A binder for this site on a transcriptional repressor from Thermoprotei faced a problem of mixed chemistry. The largely helical surface combined aromatic and aliphatic side chains with small hydroxyl groups and charges of both signs, so a partner had to cover nonpolar groups without leaving polar ones stranded. The binder was a nanobody, numbered here sequentially along its chain. All structures and binding outcomes were computed, and none was measured.

Target sequence: MEQSEYKKIIDVLKRKGHKITPQRLEIIRVILTERYKHPSLDEILNKVRQRVETVSFSTLYSTIMMLEELNMLKTFEHGGRMRVEADTSPHINIIDTETGKVIDLYDEKLIKEIINKIRSKIGKDVNKLMVNVIVY

Starting nanobody: QVQLVESGGGLVQAGGSLRLSCAASGSTISTYAMGWYRQAPGKQRDFLAVISSSGKPYYADSVKGRFTISRDNAKNTAYLQMNSLKVEDTAVYYCAAISISRGIIEYWGQGTQVTVSS

Predicted structure:
């Protein structure tokens, strides 16, 4: 399943004419492997450099921005750091401001209810929606 | 082809401010992420900040809160506002245009000297 998602991303990148390098391959692998941890860019860079020491920040940043432009991940700010959400299955991120943790909620019925209420409030048909719930 | 020219460098007292500009010519920078780097004598070139084509910035920890990156695509220019400068900020500052498609720095500026005196 993770290997299938990896191949799907690579295929889309090739079809869109993006350059596939060993550095980009390792970045994508780490993003998918660590996706449930919502890693920051510096955490991803540190992890990638364990196998490909020469990866620059510019290569990491450009790869993440490319994937976000293709709607294959989202970035969000938490704790003063840019973090990556690469799980595209429907869920709610709960950001707990006391602990600093991000908790994923996978309640399909609740998610559908929230999405429907949001759609009625904003008057737009949105197919992809990122909902973060911040608890004070 | 894109040419990048930095300006706004110079001598400043510690605690002071400078605003660097990176004017691009030859082609638009609208599809590039724009970055700022610096290199002190005898050291490697260090990443400072980057701003995406859509205006989303990211900062190295060493400058977060003191430096602000911005861009004006209509003027084909990127900026680095540097506040609360320290002697250790003394370096040559470089602008970079980063190709999202190729994942590399495609163009570098020639650099502008920033010197912070105590």

In the starting model, the nanobody's CDR2 lay against target Phe57 and Tyr61, CDR3 reached target Lys19 and Arg24, and framework residues met target Phe57 and Arg81. Each step was compared with the parent, the best design up to that point.

## Step 1: Position 102

Arg102 to Asp, in CDR3, left predicted binding essentially unchanged, and the parent was retained. The arginine had only grazed target Lys19 and Arg24. An acid might have suited these basic neighbours, but the variant could not be placed reliably, so no new interaction could be assigned.

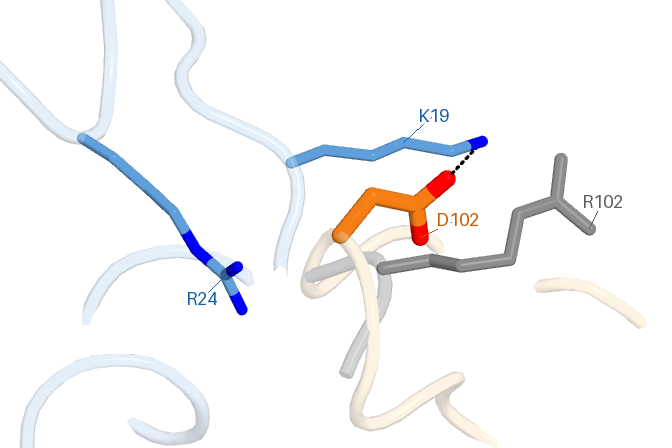
Arg102 to Asp near target Lys19 and Arg24, with the old side chain gray, the new one orange and target residues blue. Throughout, dashed lines are the polar contacts of just the one model drawn; the text goes by what most predictions agree on, which may be fewer bonds.

## Step 2: Positions 50, 52 and 58

Val50 to Ile, Ser52 to Gly and Tyr58 to Trp, all in CDR2, greatly improved predicted binding and gave a new parent. Tyr58 had rested on target Leu41, Phe57 and Met82. The larger indole gave up Met82 but extended to target Leu45, Leu60, Tyr61 and Asp42, hydrogen bonding to the last. Tryptophan plausibly suited a nonpolar patch with an acceptor at its edge.

Ile50 kept its contact with target Tyr61 and exchanged Phe57 for Ser58. Gly52 preserved a backbone hydrogen bond to target Tyr61 while shedding the serine's packing against Tyr61 and Met65. Nanobody Ile105 also left target Ser58. This step alone could not apportion the gain.

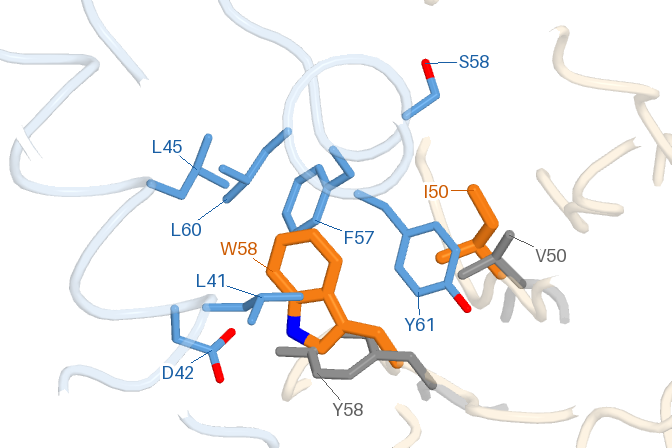
Tyr58 to Trp and Val50 to Ile, with target Leu41, Asp42, Leu45, Phe57, Ser58, Leu60 and Tyr61.

## Step 3: Positions 59, 100 and 101

Tyr59 to Glu in CDR2, with Ile100 to Val and Ser101 to Asp in CDR3, was predicted to be very damaging and was discarded. In the parent, Tyr59 had no persistent contact, Ile100 lay against target Met66, and the backbones of Ile100 and Ser101 hydrogen bonded to target Arg24. Disturbing that segment may have mattered, but no dependable model of the variant emerged.

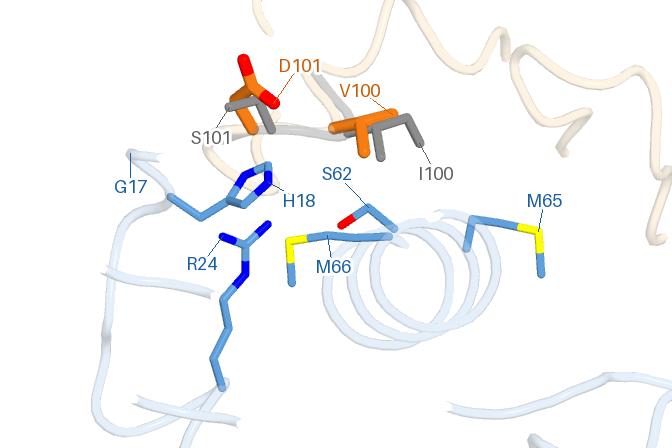
Ile100 to Val and Ser101 to Asp, with target Arg24, Ser62, Met65 and Met66.

## Step 4: Positions 98, 99 and 103

Predicted binding fell sharply with Ile98 to Leu, Ser99 to Gly and Gly103 to Lys, and these CDR3 substitutions were dropped. Ile98 had leaned on target Ser58, Ser99 had brushed target Ser62, and the Gly103 backbone had bonded to target Thr59. Moving a glycine within a loop can change its preferred shape, although the variant's uncertain placement left that explanation untested.

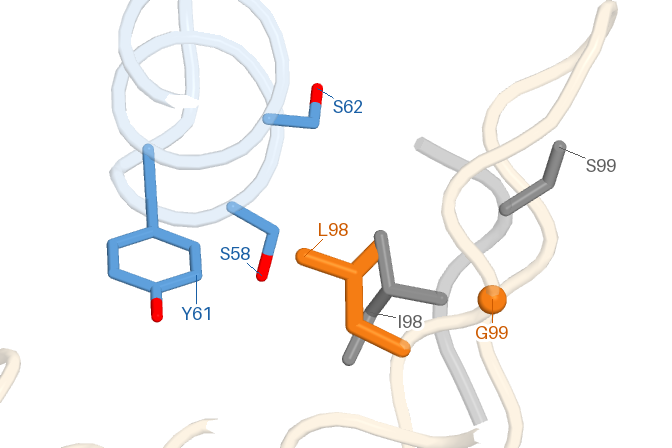
Ile98 to Leu and Ser99 to Gly, with target Ser58, Tyr61 and Ser62.

## Step 5: Position 52

Gly52 to Thr was predicted to be highly harmful, so glycine stayed. Its backbone had hydrogen bonded to target Tyr61, whereas the threonine variant had no well-defined binding mode. Because this substitution stood alone, it suggested that the close approach to Tyr61 left little room for a branched side chain.

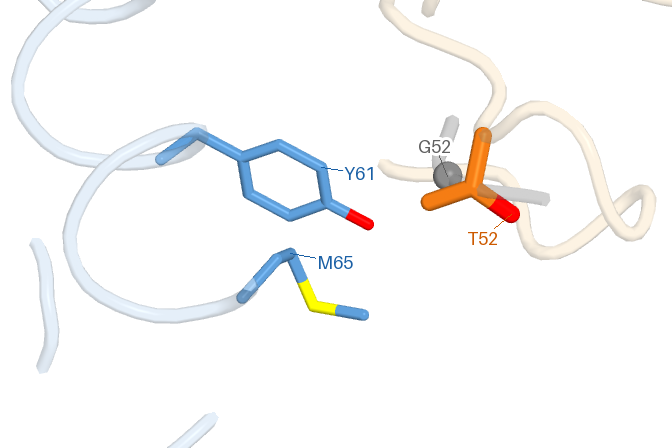
Gly52 to Thr beside target Tyr61 and Met65.

## Step 6: Positions 52 and 57

Combining Gly52 to Arg with Pro57 to Asp strongly reduced predicted binding, and neither was kept. No reliable complex was obtained. Arginine added bulk where the backbone had met target Tyr61, consistent with crowding. However, replacing the proline, which had only skimmed target Met82, could also have loosened CDR2.

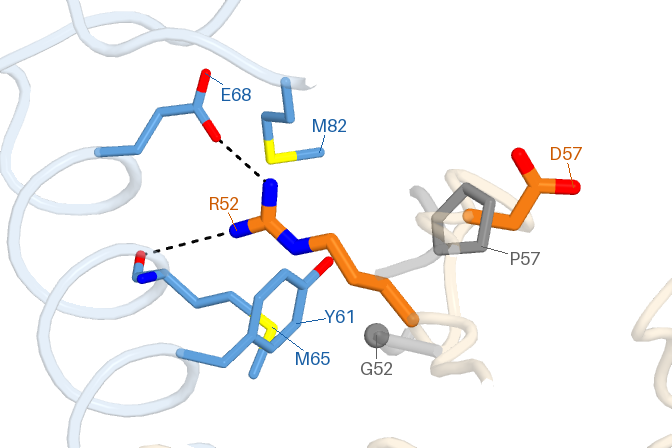
Gly52 to Arg and Pro57 to Asp, with target Tyr61, Met65, Glu68 and Met82.

## Step 7: Position 102

Arg102 to Asp, now made on the parent from step 2, was predicted to be advantageous and was carried forward. Where arginine had hovered near target Lys19 and Arg24, aspartate formed a salt bridge with Lys19. The Gly103 backbone switched its hydrogen bonding from target Thr59 to Ser58 and Ser62, while Ala33 eased away from target Tyr61 and Ile100 from target Met66.

Charge complementarity was a reasonable explanation. Since the same substitution had made no difference in step 1, its value apparently depended on the remodelled CDR2.

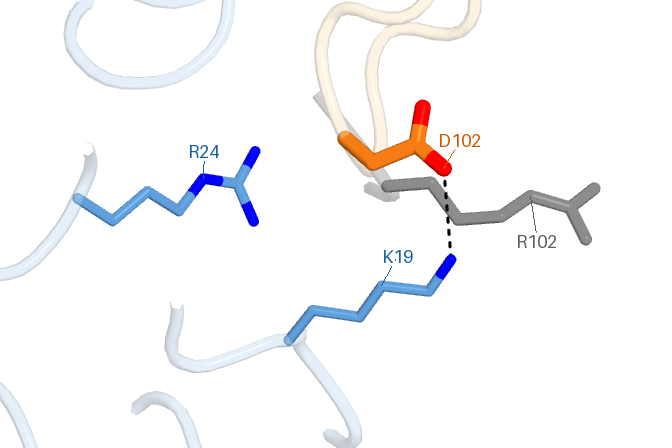
Arg102 to Asp, with target Lys19 and Arg24.

## Step 8: Positions 52, 100 and 103

Together, Gly52 to Thr, Ile100 to Asn and Gly103 to Ser were predicted to be severely damaging, and the parent stood. The two glycines had supplied backbone hydrogen bonds, Gly52 to target Tyr61 and Gly103 to target Ser58 and Ser62; Ile100 had only lightly met target Arg24 and Ser62. The variant's position was unresolved. Given step 5, Thr52 might have sufficed to cause the loss.

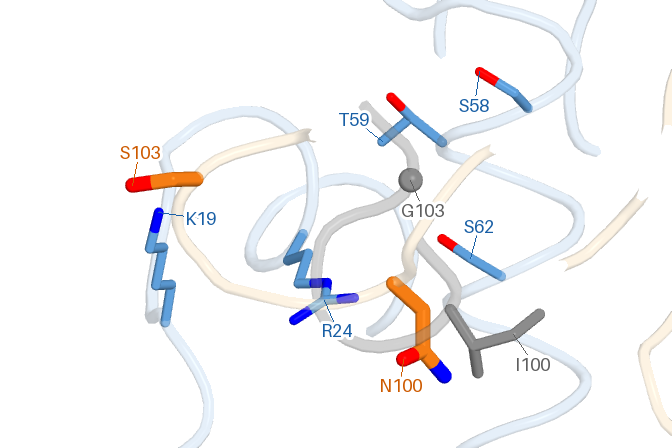
Gly103 to Ser and Ile100 to Asn, laid onto the earlier design's pose, with target Arg24, Ser58, Thr59 and Ser62.

## Step 9: Positions 33, 58 and 99

Ala33 to Leu in CDR1, Trp58 to Tyr and Ser99 to Asp reduced predicted binding and were not adopted. Leu33 reached target Tyr61 and Ser62, where alanine had scarcely met Tyr61, while Asp99 lost the serine's faint contact with Ser62. Tyr58 still hydrogen bonded to target Asp42 but no longer covered target Leu45 or Leu60. The smaller nonpolar footprint was a plausible cause, though it was not isolated.

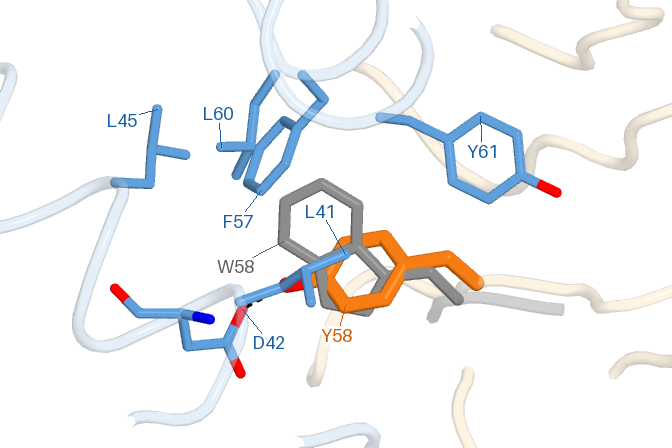
Trp58 to Tyr, with target Leu41, Asp42, Leu45, Phe57, Leu60 and Tyr61.

## Step 10: Position 50

Reverting Ile50 to Val caused a large drop in predicted binding, and isoleucine was retained. Valine still touched target Tyr61 but fell short of target Ser58. The extra methylene of isoleucine therefore seemed to fill a space that mattered.

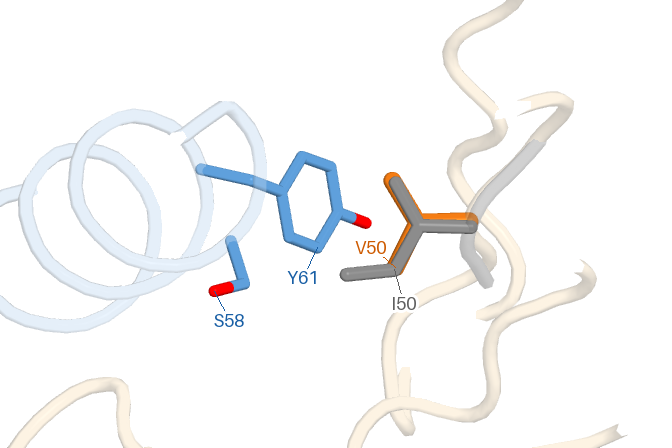
Ile50 to Val, with target Ser58 and Tyr61.

## Step 11: Positions 33 and 104

Ala33 to Leu with Ile104 to Asp was predicted to be helpful, and this variant became the parent. Leucine again turned a marginal approach to target Tyr61 into packing against Tyr61 and Ser62. Neither residue at CDR3 position 104 made a lasting target contact. The contacts thus pointed to Leu33, but an indirect contribution from Asp104 could not be excluded.

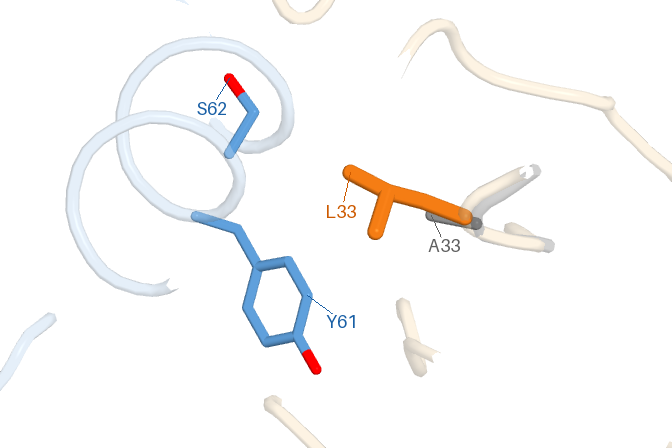
Ala33 to Leu, with target Tyr61 and Ser62.

## Step 12: Positions 33 and 59

Leu33 to Val and Tyr59 to Asp were jointly predicted to be very harmful and were rejected. The shorter valine kept target Tyr61 but lost Ser62. Tyr59 had been at the fringe of target Asp42, whereas the Asp59 backbone bonded to target Arg81. Trp58 also moved toward Arg81, surrendering target Leu45, Leu60 and its hydrogen bond to Asp42. New contacts from Ile50 to target Phe57 and Lys56 to target Met82 apparently did not compensate.

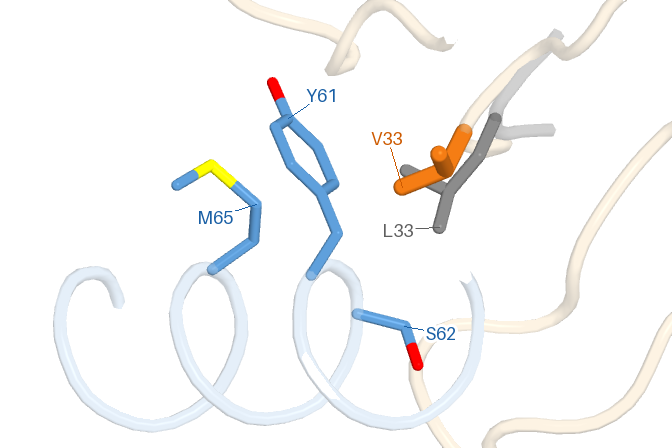
Leu33 to Val, with target Tyr61, Ser62 and Met65.

## Step 13: Position 50

Predicted binding was reduced by Ile50 to Leu, which was set aside. Leucine kept target Ser58 and Tyr61 and added Phe57, so the contacts did not explain the decline. As the two residues are isomers, the position of the branch may have mattered.

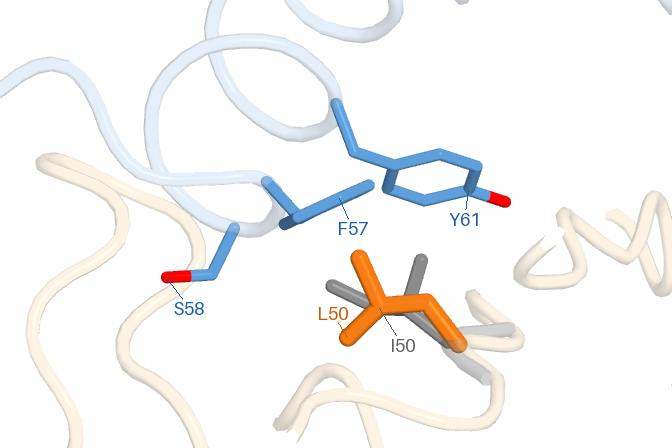
Ile50 to Leu, with target Phe57, Ser58 and Tyr61.

## Step 14: Positions 50 and 57

The pairing of Ile50 to Val with Pro57 to Ala was predicted to be harmful, leaving the parent in place. Valine once more lost target Ser58. Proline had grazed target Met82, and alanine made similarly tenuous contacts with target Tyr61, Glu77 and Met82. The decline was milder than in step 10, but the parents differed, so alanine could not be credited.

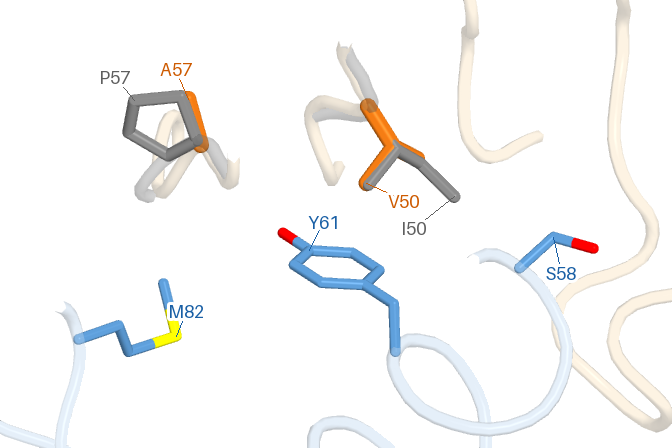
Ile50 to Val and Pro57 to Ala, with target Ser58, Tyr61 and Met82.

## Step 15: Position 106

Glu106 to Asp, in CDR3, was predicted to be tolerated but brought no gain, and glutamate remained. Neither acid engaged the target consistently. The salt bridge between Asp102 and target Lys19 disappeared without evident cost, a caution against attributing step 7 to that bridge alone.

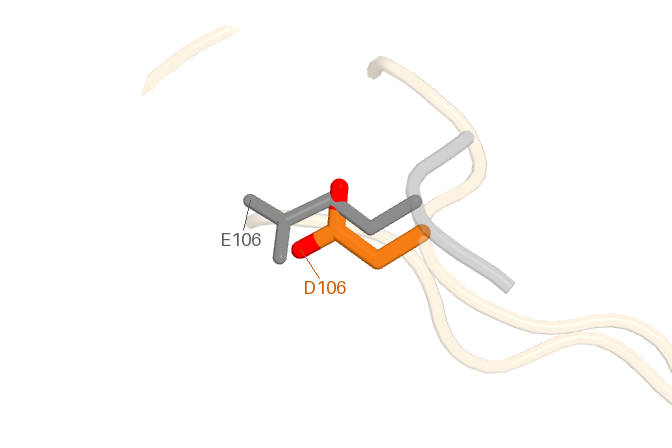
Glu106 to Asp, with no target residue close enough to be drawn.

## Step 16: Positions 52, 58 and 102

With Gly52 to Ser, Trp58 to Tyr and Asp102 to Thr, predicted binding was greatly reduced, and the variant was abandoned. Ser52 touched target Met65 but lacked the backbone bond to Tyr61. Tyr58 gained target Met82 while losing Asp42, Leu45 and Leu60, and Thr102 merely rested against target Lys19. Elsewhere, Gly103 lost its bond to target Ser62, while Lys56 gained target Met65 and the Ile100 backbone bonded to target Arg24. Any of the substitutions could have contributed.

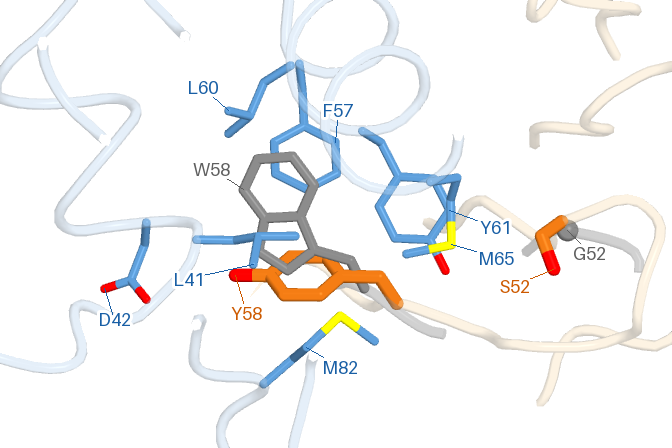
Trp58 to Tyr and Gly52 to Ser, with target Leu41, Asp42, Phe57, Leu60, Tyr61, Met65 and Met82.

## What the predictions favored

The best design came from step 11. It carried Leu33, Ile50, Gly52, Trp58, Asp102 and Asp104, had a confidently modelled interface, and was predicted to bind far better than the starting nanobody.

Final nanobody: QVQLVESGGGLVQAGGSLRLSCAASGSTISTYLMGWYRQAPGKQRDFLAIIGSSGKPWYADSVKGRFTISRDNAKNTAYLQMNSLKVEDTAVYYCAAISISDGDIEYWGQGTQVTVSS

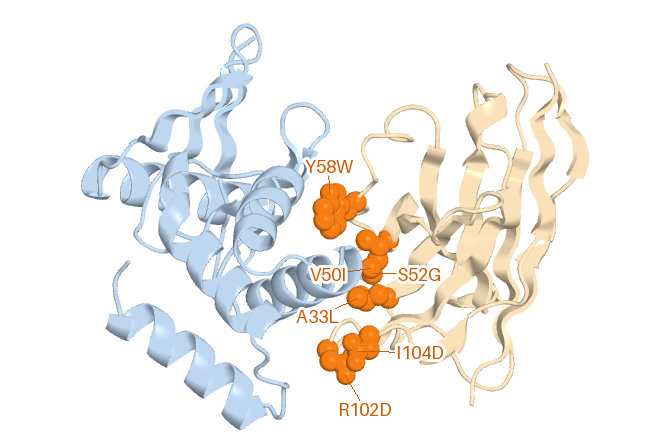
The whole final complex, with the target pale blue, the binder pale orange and side chains that differ from the start as orange spheres.

The predictions favored a close nonpolar fit around target Tyr61: isoleucine at nanobody position 50, glycine at 52 and, less certainly, leucine at 33. They also favored tryptophan at 58, spanning target Leu41, Leu45, Phe57 and Leu60 while hydrogen bonding to Asp42, although it was never tested alone. Nanobody Phe47 and Ile98 added packing against target Phe57 and Ser58, respectively.

Around this core, the models paired complementary charges: nanobody Asp102 with target Lys19 and, though neither was varied, Lys56 with target Glu68 and Asp61 with target Arg81. The CDR3 backbone bonded through Ser101 to target Arg24 and through Gly103 to target Ser58 and Ser62.

The clearest substitutions to avoid were valine or leucine at 50 and threonine at 52. Other side chains at 52, tyrosine at 58, acids at 59 and replacements of Gly103 were disfavored too, but were tried only in combination.